We started from a nanobody set against a DUF59 domain-containing protein from Lactobacillales, lying along one of the target's strands and reaching over to a neighboring helix.

The target sequence was: MSDSLNELPTEQQIMNERILEQLELVIDPELGIDIVNLGLVYQVEYREQNIAYVLMTLTTPACPLADIIFDEVDKAVKSLEEVDEVELELSFYPPWQPDRMSRYARIALGFSG

The starting nanobody was: QVQLVESGGGVVQTGDSLMLSCTVSGHTSGIEAYGWFRQTPRKQREFVAAIRSKLRITIYGNSVKGRFTVSRDNAKNMVYLRMNSLKPEDTAVYFCAVSLKWNPNPVPPSLWDYWGQGTQVTVSS

Predicted complex (target, then binder):
């Protein structure tokens, strides 16, 4: 039986949520929507030695403003006192698809469900 | 002018780990990205991993994701490739490369400006 009756979040779970909240401040400058609502963030993980790991993608590998997004990710996540370093891993596998966007983002950009 | 020298190649067994090093020298101030490629006879160079010089941004080829780690030592102008859980299909000549312009899709070898001579890695059964 692997289920736990402990419903209290761990420190890592709390920090993962705080990292995601900071990433909601990072706006894709072409689309005007934050990278979390766009579905660009695949995983976050608060790790030992106060490292925040961020696995993310771009809507296209040819995104010309990607460096602006990466700089804003680093800045936003490092605003957390508990984070000393950000390790950003960029991946185009699986490829990003519009269905990864939140309902809010799809409506804002004119996509249909 | 940038010069790259790989080291750390050799013969290992399936399941072993190995760390490759690349010493980067010359006019290094313009380097925006460091990368590793590999090549077997009669095949195109395959992208393995890249790391951006300014921020700790990494990208990996699908065949090595989860097993290989790229890293840098900024003070020493060194780039490393830690290879874990090696398989016979990882056997190749491994090349270090640098680019003067970071590209978030670093797979094409044509995006890379300077190359090392390569170091052989052979993984036995």
């Amino acid at each position: 039986m692997s289920d736990s009756l402990n419903e209290l979040p761990t420190e890592q779970q709390i920090m993962n949520e705080r990292i995601l909240e900071q990433l909601e401040l990072v706006i894709d400058p072409e689309l005007g929507i934050d990278i979390v609502n766009l579905g660009l963030v695949y995983q976050v993980e608060y790790r030992e030695q106060n490292i925040a790991y961020v696995l993310m993608t771009l809507t296209t590998p040819a995104c010309p403003l990607a460096d602006i997004i990466f700089d804003e990710v680093d800045k936003a996540v490092k605003s957390l006192e508990e984070v000393d370093e950000v390790e950003l891993e960029l991946s185009f596998y699986p490829p990003w698809q519009p269905d990864r966007m939140s309902r809010y983002a799809r409506i804002a950009l004119g996509f249909s469900g | 002018q940038v010069q790259l020298v790989e080291s750390g190649g050799g013969v290992v067994q399936t399941g072993d780990s190995l760390m490759l090093s690349c010493t980067v020298s010359g006019h290094t101030s313009g380097i925006e990205a460091y990368g590793w490629f590999r090549q077997t006879p009669r095949k195109q160079r395959e992208f393995v991993a890249a790391i951006r010089s300014k921020l700790r941004i990494t990208i990996y080829g699908n065949s090595v994701k989860g097993r290989f780690t790229v890293s840098r030592d900024n003070a020493k102008n060194m780039v490393y490739l830690r290879m874990n859980s090696l398989k016979p299909e990882d056997t190749a000549v491994y090349f270090c490369a640098v680019s003067l312009k970071w590209n978030p899709n670093p797979v094409p070898p044509s995006l890379w400006d300077y190359w090392g001579q390569g170091t052989q890695v052979t993984v036995s059964s």

Numbering ran sequentially along each chain, with no antibody scheme. The nanobody's CDR2 loop made backbone hydrogen bonds to the target's strand at Leu88 and Leu90, and rested side chains on the helix around Phe70. CDR3 reached that helix and the target's loop residues Leu58 and Pro61. Every structure and effect here was computed, and none was measured. Each mutant was made from the best design so far, the working design, and compared with it.

We began with two CDR2 mutations, Leu55 to Asn and Ile57 to Leu. Both original residues leaned on the target's Phe70, with Leu55 also touching Asp71 and Ile57 touching Leu88. The pair was computed to be strongly unfavorable. No reliable binding mode emerged, perhaps because the greasy cover over Phe70 was disturbed, though neither mutation could be blamed individually.

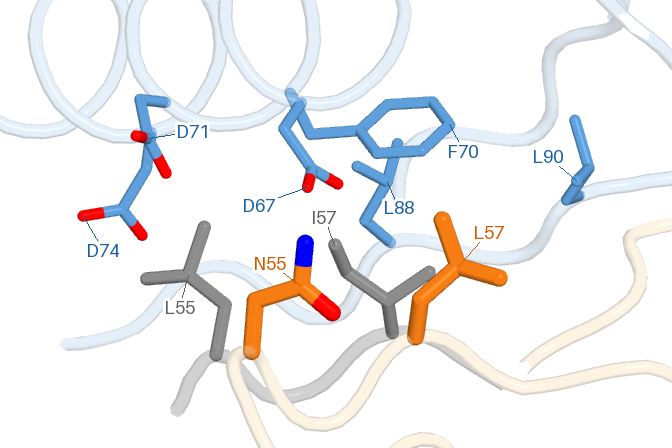
Leu55 to Asn and Ile57 to Leu near the target's Phe70, Asp71 and Leu88, with old side chains gray, new ones orange and target residues blue. The close-ups each come from a single predicted structure, whose polar contacts are dashed; a bond that most other predictions lack is treated as absent in the text.

Next came Arg56 to Asn in CDR2. The arginine lay against the target's Glu87, formed a salt bridge to it, and bonded backbone to backbone with Leu88. This mutation was computed to be unfavorable. The mutant could not be placed with confidence, and a short, neutral side chain was probably a poor partner for the glutamate.

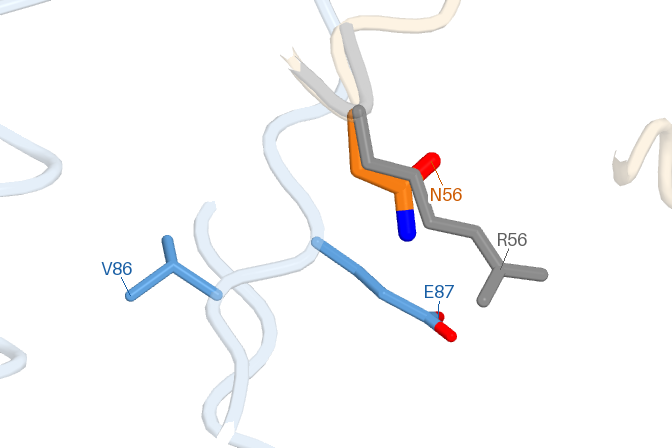
Arg56 to Asn beside the target's Val86 and Glu87.

Further along CDR2, Thr58 went to Val. The threonine engaged the target only through backbone hydrogen bonds to Leu88 and Leu90. The change was computed to be favorable, and the mutant became the working design. Valine kept those bonds and settled against the target's Glu87 and Glu89, although the nanobody's Pro104 lost touch with the target's Leu58. Trading a hydroxyl for a methyl likely suited the nonpolar stems of the glutamates.

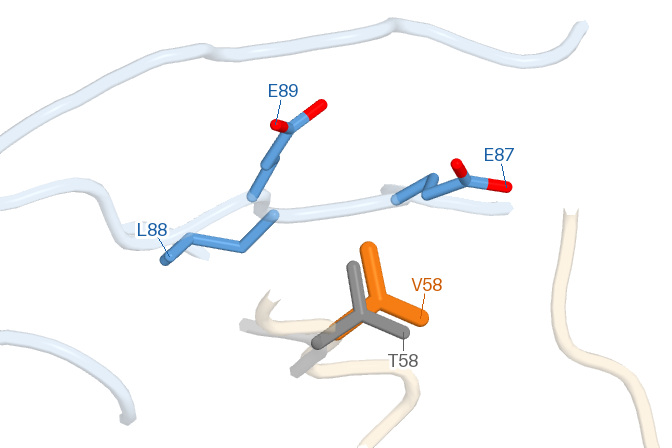
Thr58 to Val opposite the target's Glu87, Leu88 and Glu89.

We then combined Arg52 to Ser in CDR2 with Asn105 to Asp in CDR3. Arg52 had a salt bridge to the target's Asp67, and Asn105 rested on its Pro61. Together they were computed to be favorable, so both were carried forward. Ser52 made no lasting contact, while Asp105 stayed on Pro61. The salt bridge was evidently dispensable in this pairing, but the contacts did not explain the gain or show which mutation supplied it.

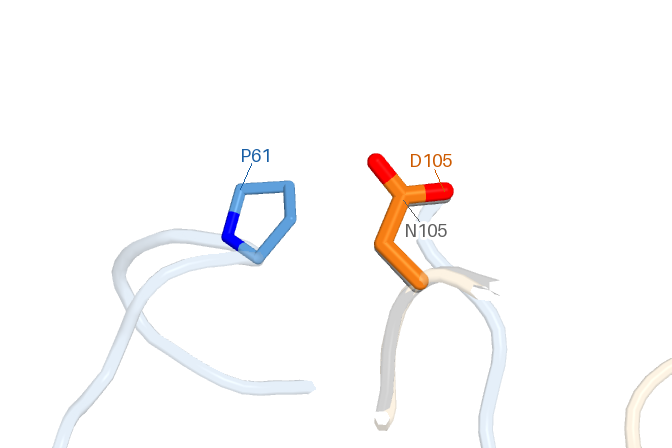
Asn105 to Asp next to the target's Pro61.

On this new background we returned to Arg56 to Asn, with the arginine still salt-bridged to the target's Glu87. The computed effect was unfavorable. This time there was a structure to read: asparagine touched Glu87 and kept the backbone bond to Leu88, but the salt bridge was gone. Lost charge or reach was the likely cost.

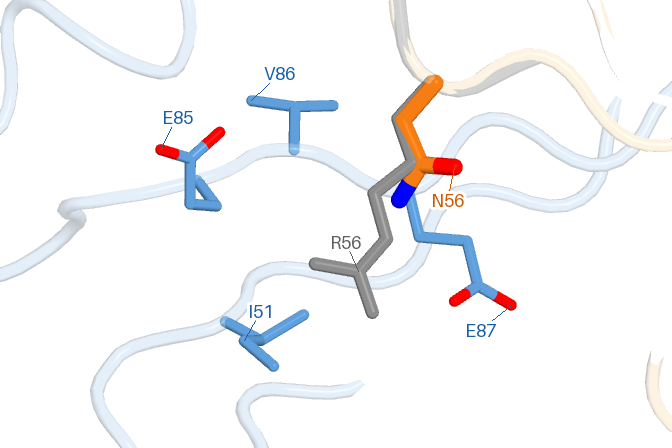
Arg56 to Asn among the target's Ile51, Glu85, Val86 and Glu87.

Another mutant paired Val58 to Thr with Asp105 to Arg. The valine had been lying on the target's Glu87 and Glu89, the aspartate on its Pro61. This combination was computed to be unfavorable by a wide margin. Thr58 retained only its backbone bonds. Arg105 touched Pro61 and Phe92 and hydrogen-bonded to the Pro61 backbone, yet these additions did not rescue the mutant. Lost packing at 58 and the charge reversal at 105 could each have contributed.

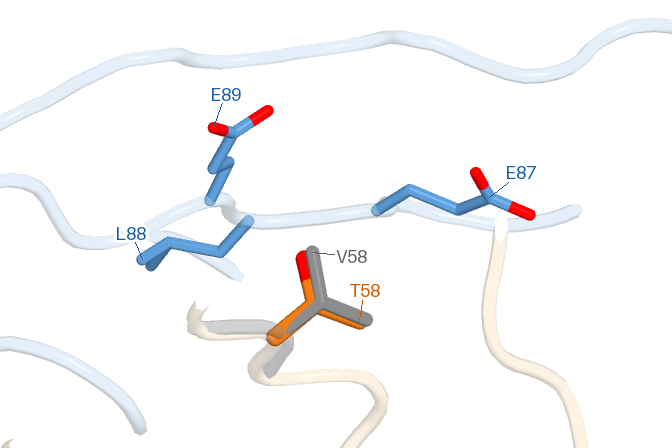
Val58 to Thr across from the target's Glu87, Leu88 and Glu89.

In CDR3 we tried Trp102 to Phe, replacing a residue that hydrogen-bonded to the target's Asp67. It was computed to be favorable and joined the working design. Phenylalanine gave up the hydrogen bond and lay against the target's Phe70 instead. A compact, nonpolar ring apparently gained more from this aromatic neighbor than tryptophan had from the aspartate.

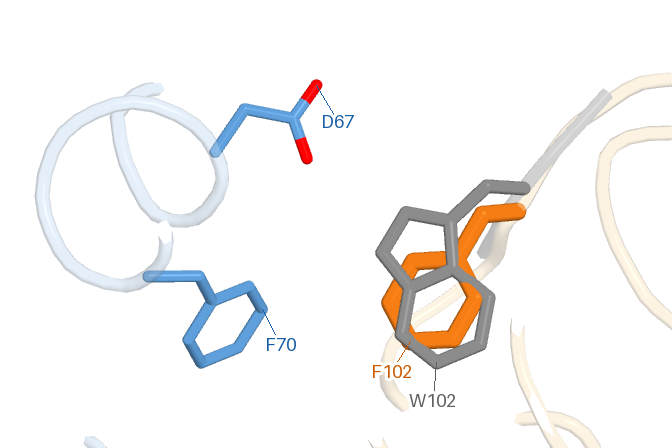
Trp102 to Phe near the target's Asp67 and Phe70.

Back in CDR2, Leu55, by now resting on the target's Phe70 and Asp74, went to Ile. The swap was computed to be about neutral, and leucine stayed. Isoleucine reached the same partners, suggesting that this spot accepted either branching pattern in a hydrophobic side chain of that size.

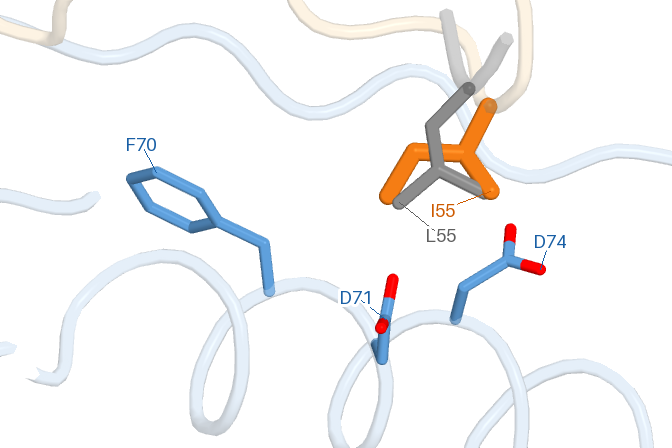
Leu55 to Ile against the target's Phe70, Asp71 and Asp74.

Then came Ile57 to Leu by itself, where the nanobody touched both Phe70 on the target's helix and Leu88 on its strand. Here the computed result was unfavorable. Leucine kept both partners, so the contacts alone gave no explanation. Isoleucine's shape may have fitted better between them, or its branching near the backbone may have favored an extended strand.

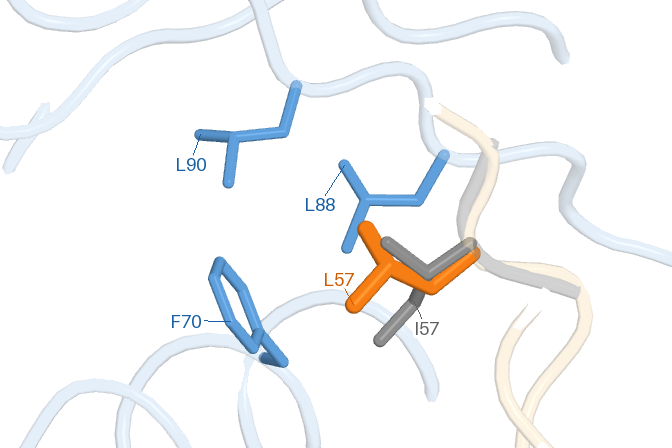
Ile57 to Leu among the target's Phe70, Leu88 and Leu90.

We next made Ile57 to Tyr together with Pro104 to Met in CDR3. Ile57 sat on the target's Phe70 and Leu88, and Pro104 was once more touching the target's Leu58. The double mutant was computed to be highly unfavorable. Its position on the target was uncertain. Tyrosine might have crowded the site, and losing proline might have loosened CDR3, but the two could not be separated.

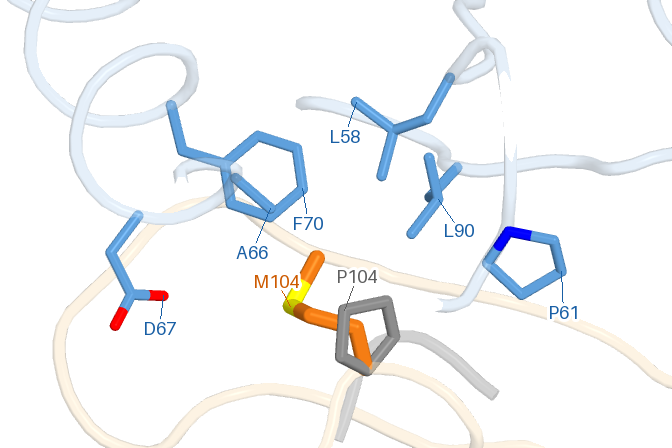
Pro104 to Met, with the mutant laid onto the earlier design's pose, near the target's Leu58, Pro61, Ala66 and Phe70.

The same two positions, starting from the same contacts, then received Ile57 to Met and Pro104 to Met. Again the outcome was computed to be strongly unfavorable. Met57 still met the target's Phe70 and Leu88, while Met104 lay on Ala66, Phe70 and Leu90 instead of Leu58. Meanwhile the nanobody's Phe102 lost the target's Phe70, and its Asp105 lost Pro61. That suggested a displaced CDR3, although Pro104 was never mutated alone.

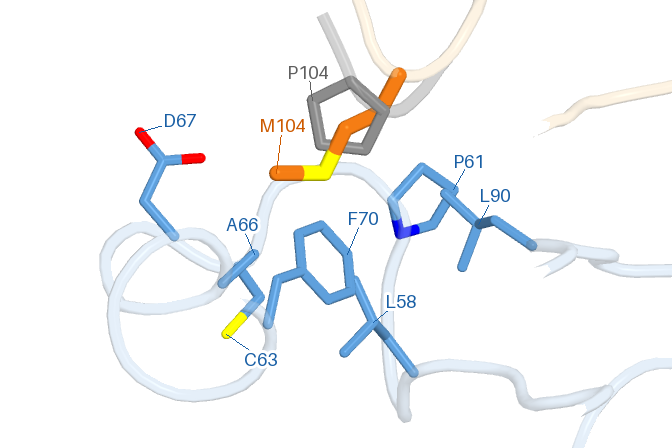
Pro104 to Met surrounded by the target's Leu58, Ala66, Phe70 and Leu90.

Lys54 to Leu in CDR2 was tested alongside Phe102 to Tyr. The lysine had no persistent target contact, and the phenylalanine lay on the target's Phe70. These mutations were jointly computed to be unfavorable. Leu54 stayed clear of the target, Tyr102 kept Phe70, and the nanobody's Ile59 picked up the target's Phe92. The contacts offered no clear cause, though the added hydroxyl or the lost positive charge might have mattered.

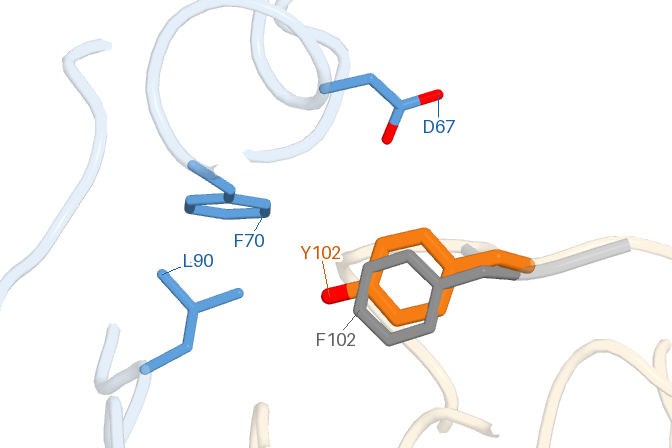
Phe102 to Tyr beside the target's Asp67, Phe70 and Leu90.

With Leu55 to Gly, we removed the side chain that rested on the target's Phe70 and Asp74. The computed effect was severely unfavorable. No dependable arrangement of the complex was found. Glycine presumably left part of Phe70 uncovered and made CDR2 more flexible.

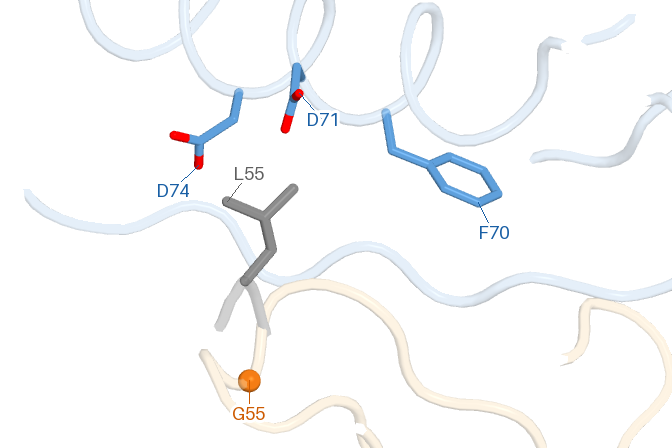
Leu55 to Gly, with the mutant laid onto the earlier design's pose, near the target's Phe70, Asp71 and Asp74.

We also paired Leu55 to Ile with Val58 to Met, the first position facing the target's Phe70 and Asp74, the second its Glu87 and Glu89. This mutant was computed to be essentially equivalent to the working design and was not adopted. Both residues preserved their predecessors' contacts, including the backbone bonds at 58. Since Ile55 alone had been neutral, position 58 seemed to tolerate a longer nonpolar side chain.

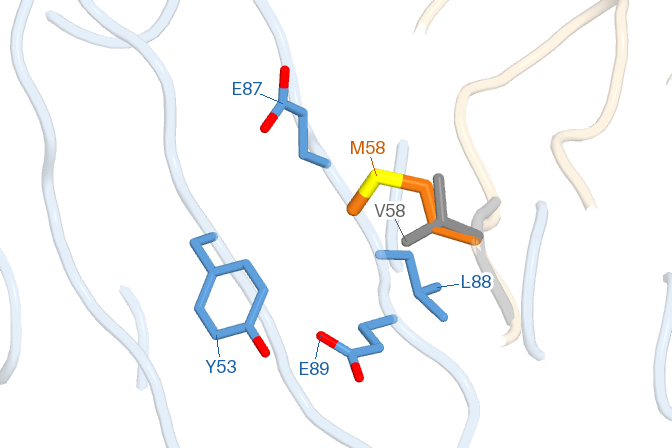
Val58 to Met near the target's Tyr53, Glu87, Leu88 and Glu89.

Val58 to Thr was then made alone, again replacing the residue that lay on the target's Glu87 and Glu89. The reversion was computed to be unfavorable. The backbone bonds to the target's Leu88 and Leu90 survived, but the packing against the glutamates disappeared. Because the two side chains were so close in shape, polarity was the likely difference.

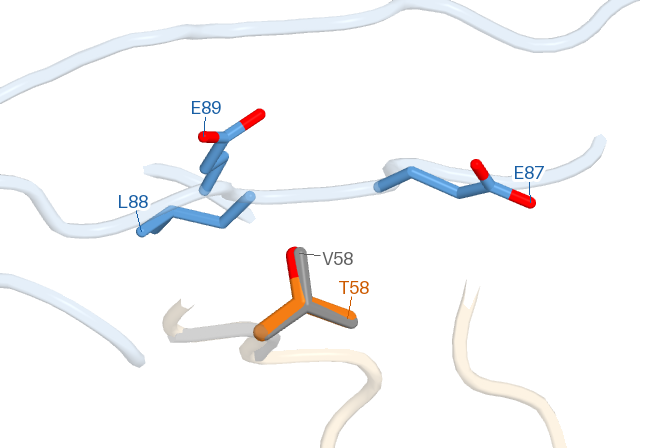
Val58 to Thr alongside the target's Glu87, Leu88 and Glu89.

In CDR3, Phe102, the partner of the target's Phe70, went to Val. This was computed to be very unfavorable. Valine touched the target's Asp67 and missed Phe70. New contacts from the nanobody's Ile59 to the target's Phe92, and from its Pro104 to Ala66, did not compensate. Being hydrophobic was apparently insufficient without the ring's reach and flat face.

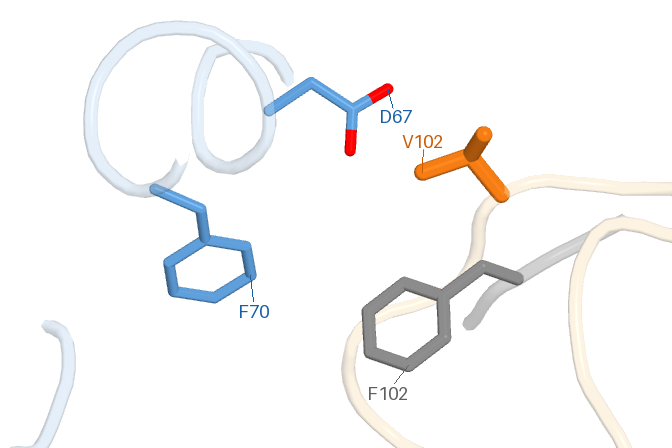
Phe102 to Val near the target's Asp67 and Phe70.

Leu55 to Trp came together with Arg56 to Lys. Leu55 touched the target's Phe70 and Asp74, while Arg56 lay on Glu87 and bonded to the Leu88 backbone, by now without a steady salt bridge. The pair was computed to be unfavorable. Yet Trp55 spread across the target's Asp67, Phe70, Asp71 and Asp74, and Lys56 kept the backbone bond and formed salt bridges to Glu85 and Glu87. Perhaps covering acidic groups with a bulky ring was costly, or lysine fitted less well than arginine; the richer contacts did not explain the loss.

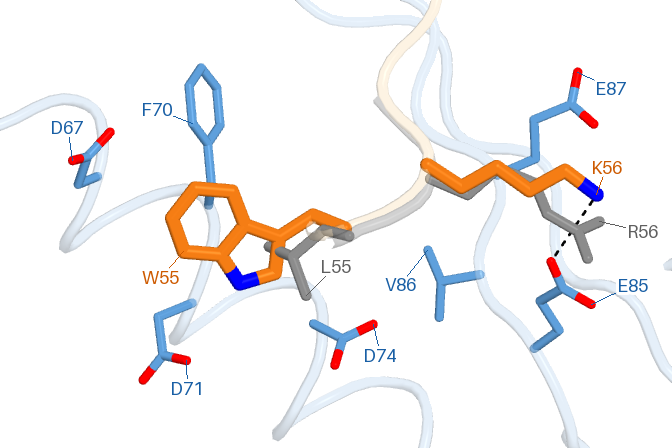
Leu55 to Trp and Arg56 to Lys facing the target's Asp67, Phe70, Asp71, Asp74, Glu85 and Glu87.

Arg56 to Gln replaced that same arginine, with its contacts to the target's Glu87 and the Leu88 backbone. The mutation was computed to be unfavorable. Glutamine preserved both contacts, leaving the cause unclear. Taken with the asparagine mutants, it suggested that arginine's length and charge suited this acidic stretch even without a fixed salt bridge.

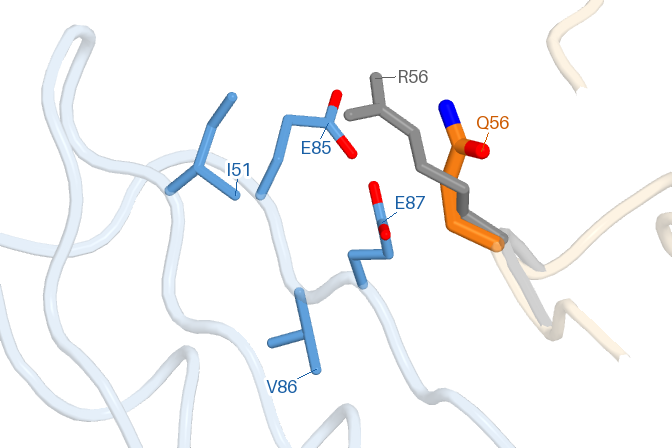
Arg56 to Gln near the target's Ile51, Glu85, Val86 and Glu87.

The best design overall therefore carried Arg52 to Ser, Thr58 to Val, Trp102 to Phe and Asn105 to Asp. It was computed to be far more favorable than the start, with a confidently predicted interface.

Its sequence was: QVQLVESGGGVVQTGDSLMLSCTVSGHTSGIEAYGWFRQTPRKQREFVAAISSKLRIVIYGNSVKGRFTVSRDNAKNMVYLRMNSLKPEDTAVYFCAVSLKFNPDPVPPSLWDYWGQGTQVTVSS

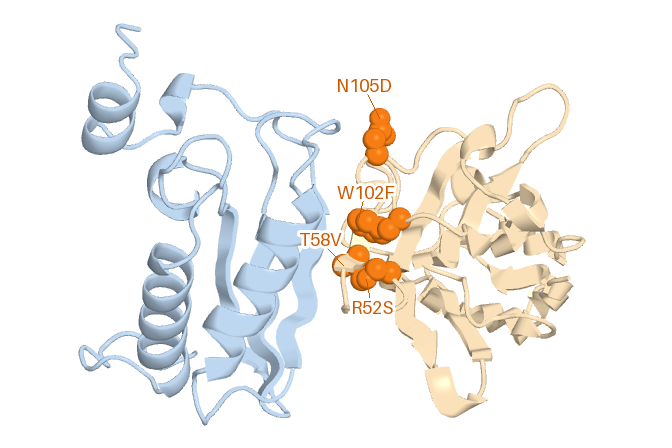
The whole final complex, with the target pale blue, the nanobody pale orange and side chains that differ from the start as orange spheres.

So what did this target want from a binder? The predictions favored a CDR2 paired backbone to backbone with the target's Leu88 and Leu90, and well-fitted hydrophobic side chains around its Phe70. On the nanobody, that meant leucine or isoleucine at 55, isoleucine at 57 and phenylalanine at 102. Facing the target's acidic strand, they favored arginine at 56 and a nonpolar residue at 58, either valine or, apparently, methionine. Ser52 and Asp105 were supported only as a pair, and Pro104 looked worth keeping, though that evidence also came from double mutants.

The predictions argued against glycine at 55, neutral amides at 56, even the modest switch to leucine at 57, threonine at 58, and valine or tryptophan at 102. Extra salt bridges and hydrogen bonds were no guarantee of a better design. What the predictions rewarded most clearly was nonpolar packing of the appropriate size and shape, over Phe70 and along the target's strand.